Reshaping a minibinder for a bacterial aldolase

The starting design is a 70-residue minibinder that rests its first helix and an acidic loop against the putative 4-hydroxy-4-methyl-2-oxoglutarate aldolase of Photobacterium profundum. All structures are predicted, and every binding outcome is computed from them rather than measured.

Target sequence: MNDLLPDLCDHYEQDVRWLPLVLNDYGGKKIFYGEVVTLRCFEDNSLVRDIVSQDGTGKVLFIDGHASYNGALLGDQLALLAVKNGWQGIVINGTARDVGTLATLDLGVKALGTCPYKTVKRQTGDMNVTMTVAHTMIYPGDYLYADLNGILLSKQSLDLSVL

Starting binder: SLPFYDGGEPPPRGSAPWRYFAAYLQFLLRRRARHERYGPGAVDDDDDDDSPFSAEDQAEIELLRRILSQ

The predicted pose of the binder on its target:
Amino acid sequence: MNDLLPDLCDHYEQDVRWLPLVLNDYGGKKIFYGEVVTLRCFEDNSLVRDIVSQDGTGKVLFIDGHASYNGALLGDQLALLAVKNGWQGIVINGTARDVGTLATLDLGVKALGTCPYKTVKRQTGDMNVTMTVAHTMIYPGDYLYADLNGILLSKQSLDLSVL
Amino acid sequence: SLPFYDGGEPPPRGSAPWRYFAAYLQFLLRRRARHERYGPGAVDDDDDDDSPFSAEDQAEIELLRRILSQ
């Protein structure tokens, strides 16, 4: 399977919402989906570690970094931890680093771009919050579906066996 | 202990578990080299708040080298 989202739009038109945010794919998994966990932070990725250290089976982390390019919110160590803990993907309104390594991992990674610098670690940010990104509401517990076409959100898990 | 490995057959080269082990080994080797050159506590620990390079880290390097050599 190379494309998921067009089929979801055709079959589940009334259930899916388009997130019109243009992101680059840096992870080794190009199609990924799961229950959304939210983080809002600004140039401080310390809470990313706390989140990806937990069981992420069937989950996608959405990080609203306020579109800042001043420090990567994800690098190879946290991506390795996310893979270890079963995270399906990480979507970043911000930047990533170590993207050569990220491309080898069984993890979805979407970000605005790259930045080779790390952030400070001040334990700031808001976990499990409702966010607005690209004029689109993202709720904790939404379901996110991603491929090279972009991102769809749904209030409920979608049956993929009928596609 | 290592995820995706139960002590049996090593994963096929190029599989998802194999790629994870290769990336994790490179991370551990960079961490070891940083500690050897700069000592504990003087190193910029990328996205972590880790302890110094440990005997457990060294044991994992040795295991990963065996796994990846097959």

On the binder's helix, Y20, Y24 and F27 gather around target L80, while R30 pairs with target D76. Binder P3 and F4 touch target K84 and V83, and in the acidic loop, binder D49 pairs with target R49. Each trial makes substitutions in the best binder so far, the parent sequence.

Problem: Binder F27 lies against target Q77 and L80. What does F to I at position 27 do?

Solution: Predicted affinity is about the same, and the parent sequence stays. Isoleucine keeps both contacts and adds target D76, so the ring seems dispensable.

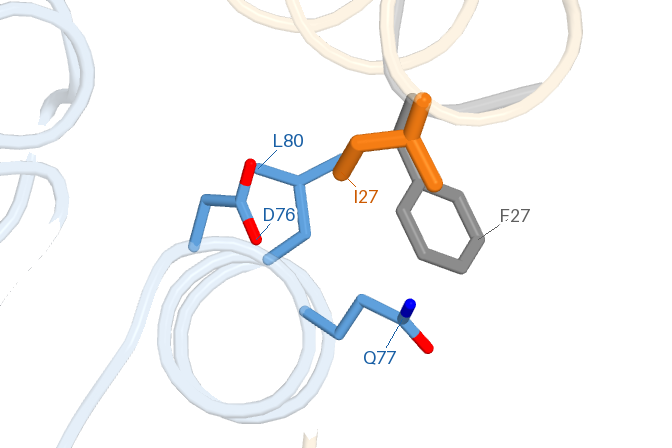
F to I at position 27, with the old side chain gray, the new one orange and target D76, Q77 and L80 blue. Only one of the repeated predictions is pictured each time, with dashes for its possible hydrogen bonds; the text goes by what most predictions agree on, which may be fewer bonds.

Problem: Binder R19 touches target T104 and hydrogen-bonds to its backbone; loop residue D50 has no steady partner. What about R to N at position 19 with D to P at position 50?

Solution: Predicted affinity rises, and both carry forward. Asparagine preserves arginine's contacts, while proline grazes target R49. Proline may stiffen the loop, which gains contacts with target K118 and K121, but neither substitution is tested alone.

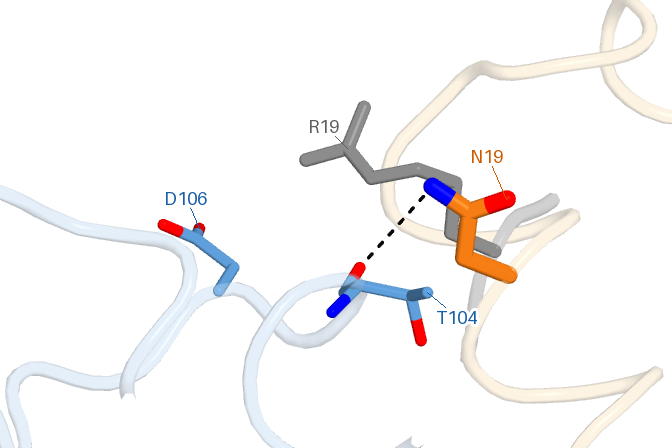
R to N at position 19, beside target T104 and D106.

Problem: Binder P3 touches target K84; binder D49 bonds with target R49 and Q77. What follows P to Y at position 3 with D to T at position 49?

Solution: Predicted affinity falls sharply. The binder shifts, tyrosine replaces binder F4 against target V83, and threonine hydrogen-bonds to target R49. Either substitution could be responsible.

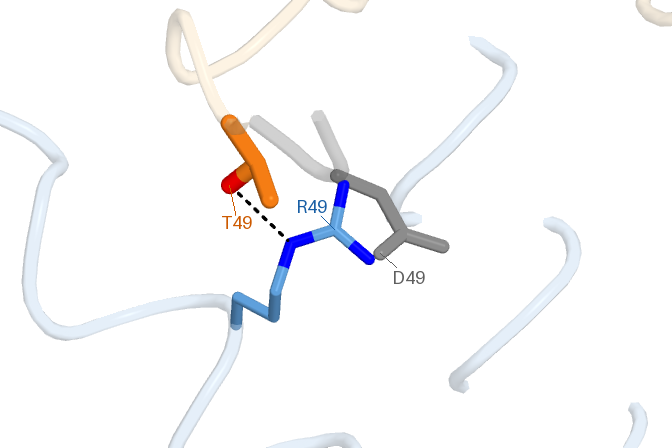
D to T at position 49 near target R49, with the old binder overlaid on the new pose.

Problem: Binder D48 hydrogen-bonds to target N45, touches Q77 and L78, and pairs with K121. How does D to Q at position 48 fare?

Solution: This is expected to be a weaker binder. Glutamine merely rests against target S46 and K121, suggesting that aspartate's charge helps anchor the loop.

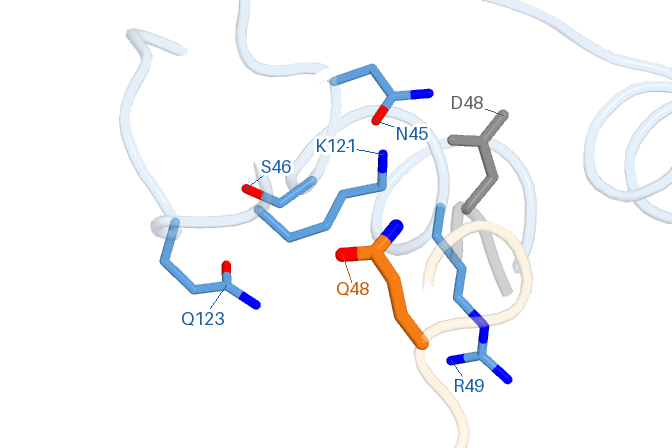
D to Q at position 48 near target N45, S46 and K121, with the old binder overlaid on the new pose.

Problem: Binder D46 contacts target K118 and K121, and binder P50 grazes target R49. What about D to E at position 46 with P to E at position 50?

Solution: Predicted affinity is lower. In a shifted pose, binder E46 approaches target D76, binder E50 has no steady partner, and salt bridges to target K118 disappear. Repulsion between acids may contribute.

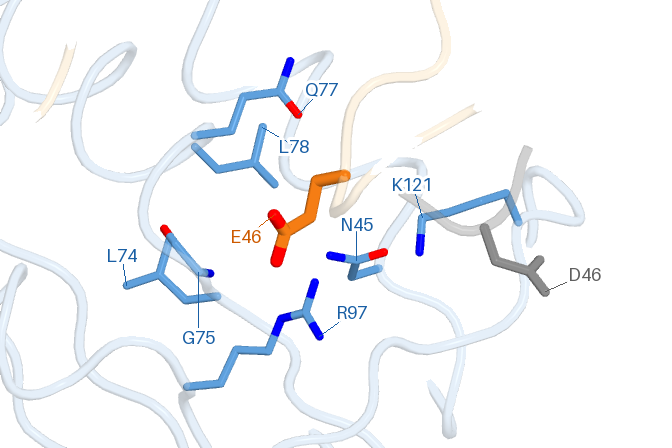
D to E at position 46 near target G75, Q77 and L78, with the old binder overlaid on the new pose.

Problem: On the binder's helix, Q26 lacks a steady contact and F27 touches target Q77 and L80. What does Q to R at position 26 with F to I at position 27 do?

Solution: Predicted affinity rises slightly, and both join the parent sequence. Arginine hydrogen-bonds to target T101, and isoleucine again adds target D76. Since isoleucine alone was neutral earlier, arginine's reach may be what helps.

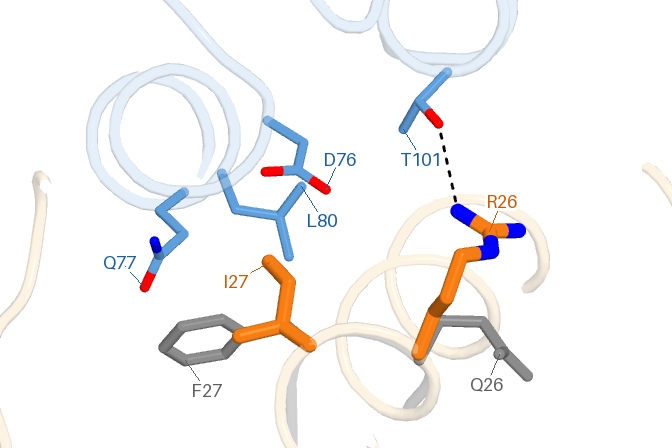
Q to R at position 26 and F to I at position 27, with target D76, Q77, L80 and T101.

Problem: Binder N19 bonds to target T104, and binder P50 skims target R49. What about N to R at position 19 with P to N at position 50?

Solution: Predicted affinity is probably lower. Both positions keep their contacts, which therefore offer no explanation.

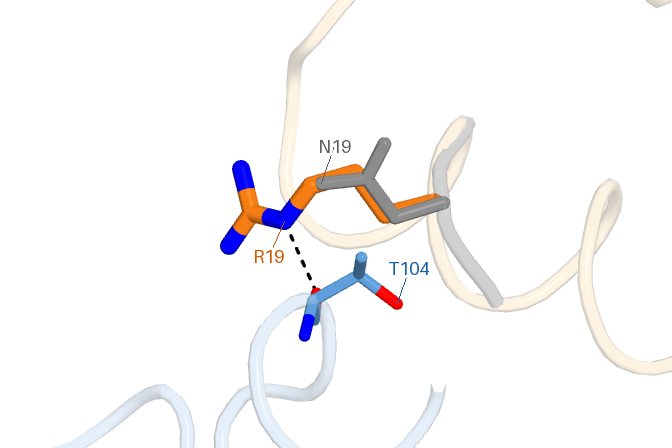
N to R at position 19, beside target T104.

Problem: Binder D45, in the loop, only brushes target K121. What comes of D to P at position 45?

Solution: The design is expected to be a stronger binder and becomes the parent sequence. Proline makes the same faint contact, so the benefit may come from restricting the backbone or thinning the loop's crowded negative charge.

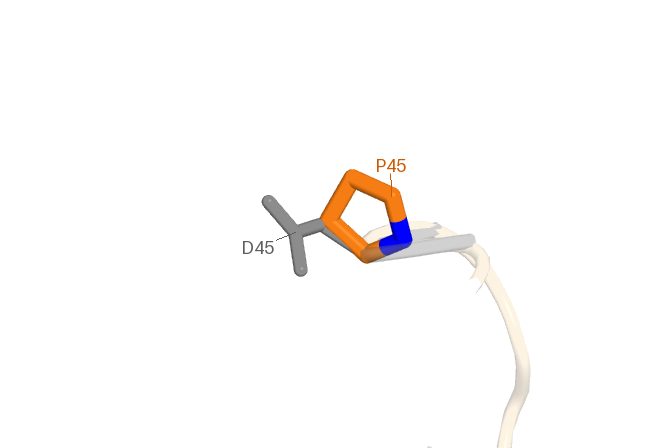
D to P at position 45, with no target residue near enough to draw.

Problem: Binder F4 rests on target V83, and binder P50 grazes target R49. How does F to E at position 4 with P to Q at position 50 fare?

Solution: Predicted affinity falls. Glutamate leaves target V83, and glutamine only brushes target R49 and K121. Losing a hydrophobic contact, loop stiffness or both could explain it.

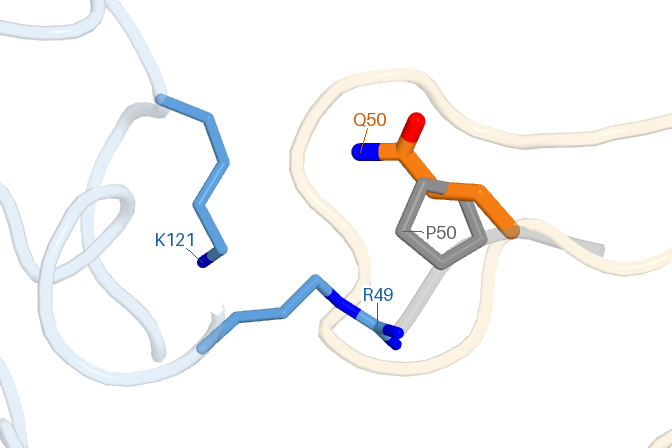
P to Q at position 50, near target R49 and K121.

Problem: Binder A23 sits against target L80, while binder P50 skims target R49. What about A to F at position 23 with P to Q at position 50?

Solution: Predicted affinity is far lower. Phenylalanine touches target L80 and T101, glutamine makes little contact, and binder Y24 loses target L80. The ring may crowd the helix, though its effect is not isolated.

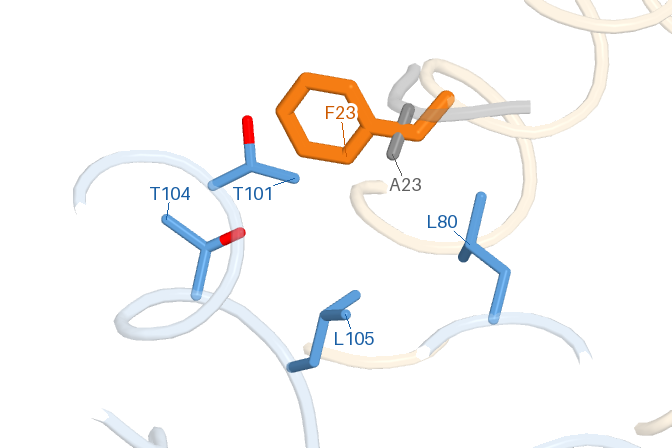
A to F at position 23, among target L80, T101, T104 and L105.

Problem: Binder R26 hydrogen-bonds to target T101, and binder P50 brushes target R49. What follows R to Q at position 26 with P to N at position 50?

Solution: A weaker binder is expected. Asparagine hydrogen-bonds to target R49, but glutamine loses target T101. That missing bond or a looser loop may outweigh the gain.

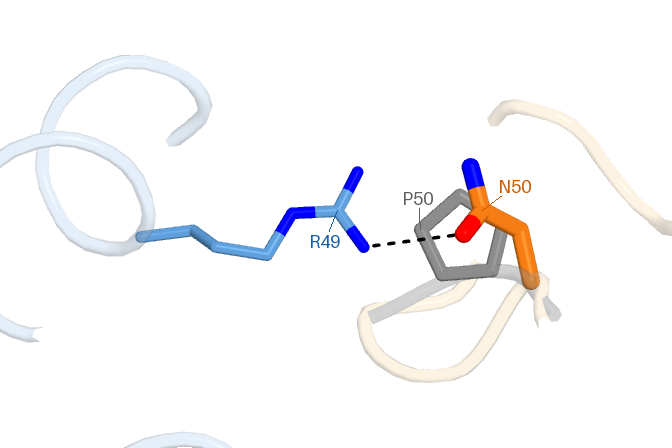
P to N at position 50, beside target R49.

Problem: Binder P50 grazes target R49; A55, on the binder's second helix, has no steady contact. What about P to D at position 50 with A to E at position 55?

Solution: Predicted affinity falls. Aspartate takes over binder D49's salt bridge to target R49, and glutamate finds no partner. Proline's loss recurs in these setbacks, hinting that its rigidity matters.

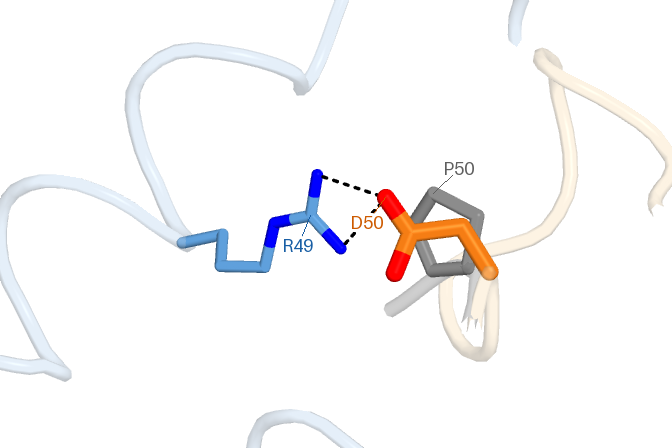
P to D at position 50, beside target R49.

Problem: Binder D47 hydrogen-bonds to target Q77, and binder D48 engages target N45, L78 and K121. What does D to Y at position 47 with D to L at position 48 do?

Solution: This is expected to be a much weaker binder. Tyrosine leans on target Q77 and leucine on target L81, while salt bridges to target R49, K118 and K121 vanish. Hydrophobic contact apparently cannot replace that network.

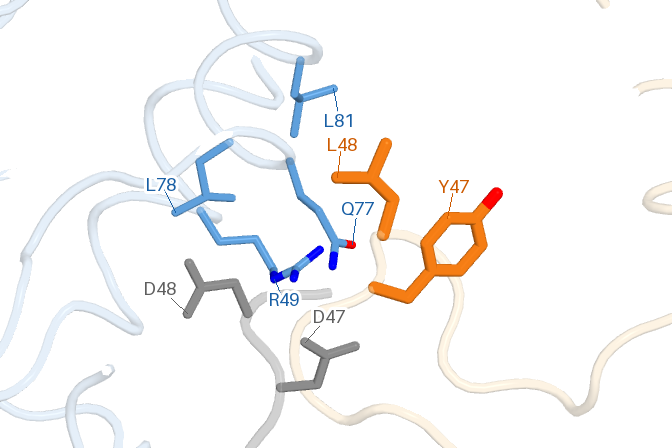
D to Y at position 47 and D to L at position 48 near target R49, Q77 and L81, with the old binder overlaid on the new pose.

Problem: Binder A23 touches target L80. What happens with A to W at position 23?

Solution: Predicted affinity falls steeply. The binder can no longer be placed reliably, so there are no contacts to interpret. Tryptophan is probably too large for this spot.

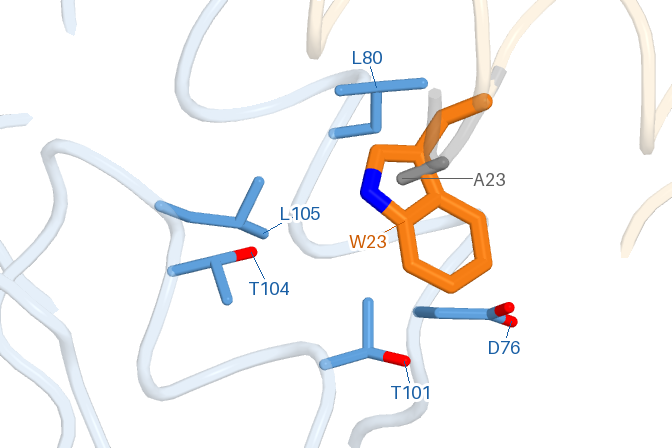
A to W at position 23, with target D76, L80, T101, T104 and L105.

Problem: Binder Y20 covers target L80 and V83; binder D49 touches target Q77 and pairs with R49. What about Y to W at position 20 with D to W at position 49?

Solution: Predicted affinity hardly changes, and neither is kept. Binder W20 adds target L105 and a hydrogen bond to target L80's backbone, while binder W49 meets target Q77 and L81. Gains and losses may cancel.

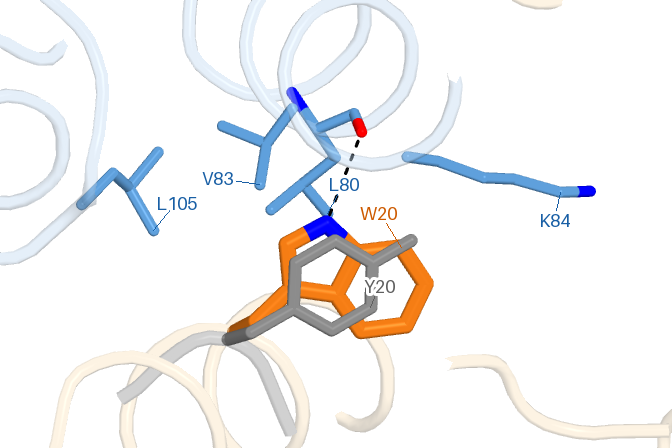
Y to W at position 20, among target L80, V83, K84 and L105.

Problem: Binder D49 touches target Q77 and forms a salt bridge with R49. What does D to Y at position 49 do?

Solution: Predicted affinity stays about level, leaving the parent sequence in place. Tyrosine lies against both residues without the salt bridge, suggesting that charge is optional here.

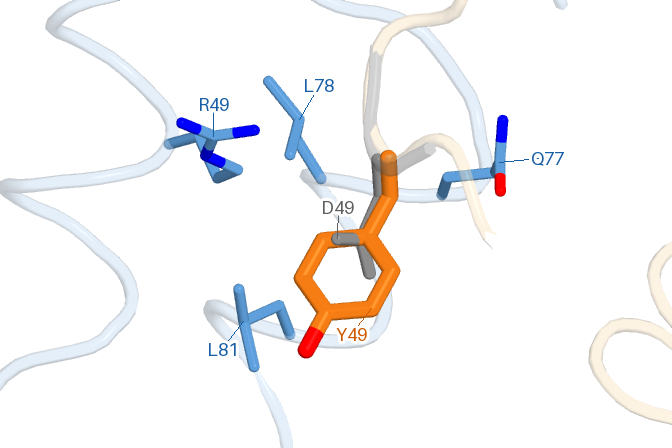
D to Y at position 49, near target R49, Q77, L78 and L81.

The best design carries N19, R26, I27, P45 and P50, and its predicted affinity is far higher than the starting design's, with a confidently modelled interface.

Final binder: SLPFYDGGEPPPRGSAPWNYFAAYLRILLRRRARHERYGPGAVDPDDDDPSPFSAEDQAEIELLRRILSQ

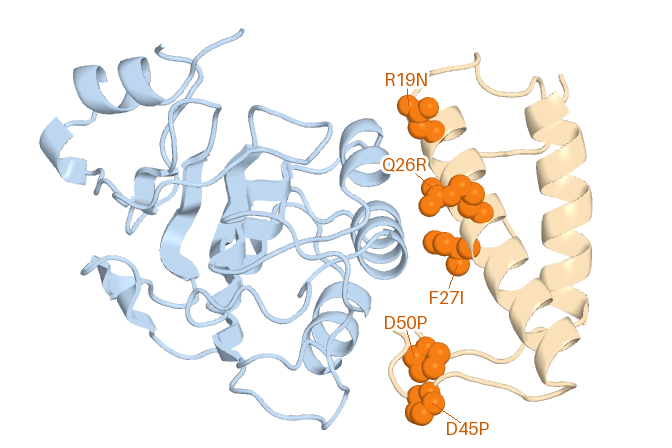
The final complex, with the target pale blue, the binder pale orange and side chains changed from the start as orange spheres.

Against this target, the predictions favor a close-fitting hydrophobic face: binder F4, Y20, A23 and Y24 over target L80 and V83, with isoleucine or phenylalanine at position 27. Polar side chains line its edge, where binder N19, R26 and R30 meet target T104, T101 and D76.

In the binder's loop, they favor aspartate at position 48 facing target N45 and K121, accompanied by binder D44, D46 and D47 contacting target K118, K121 and Q77. Proline is favored at position 45 and probably at 50, while position 49 tolerates an aromatic ring. They argue against bulk at position 23, removing the charge at 48 and, less certainly, giving up the proline at 50.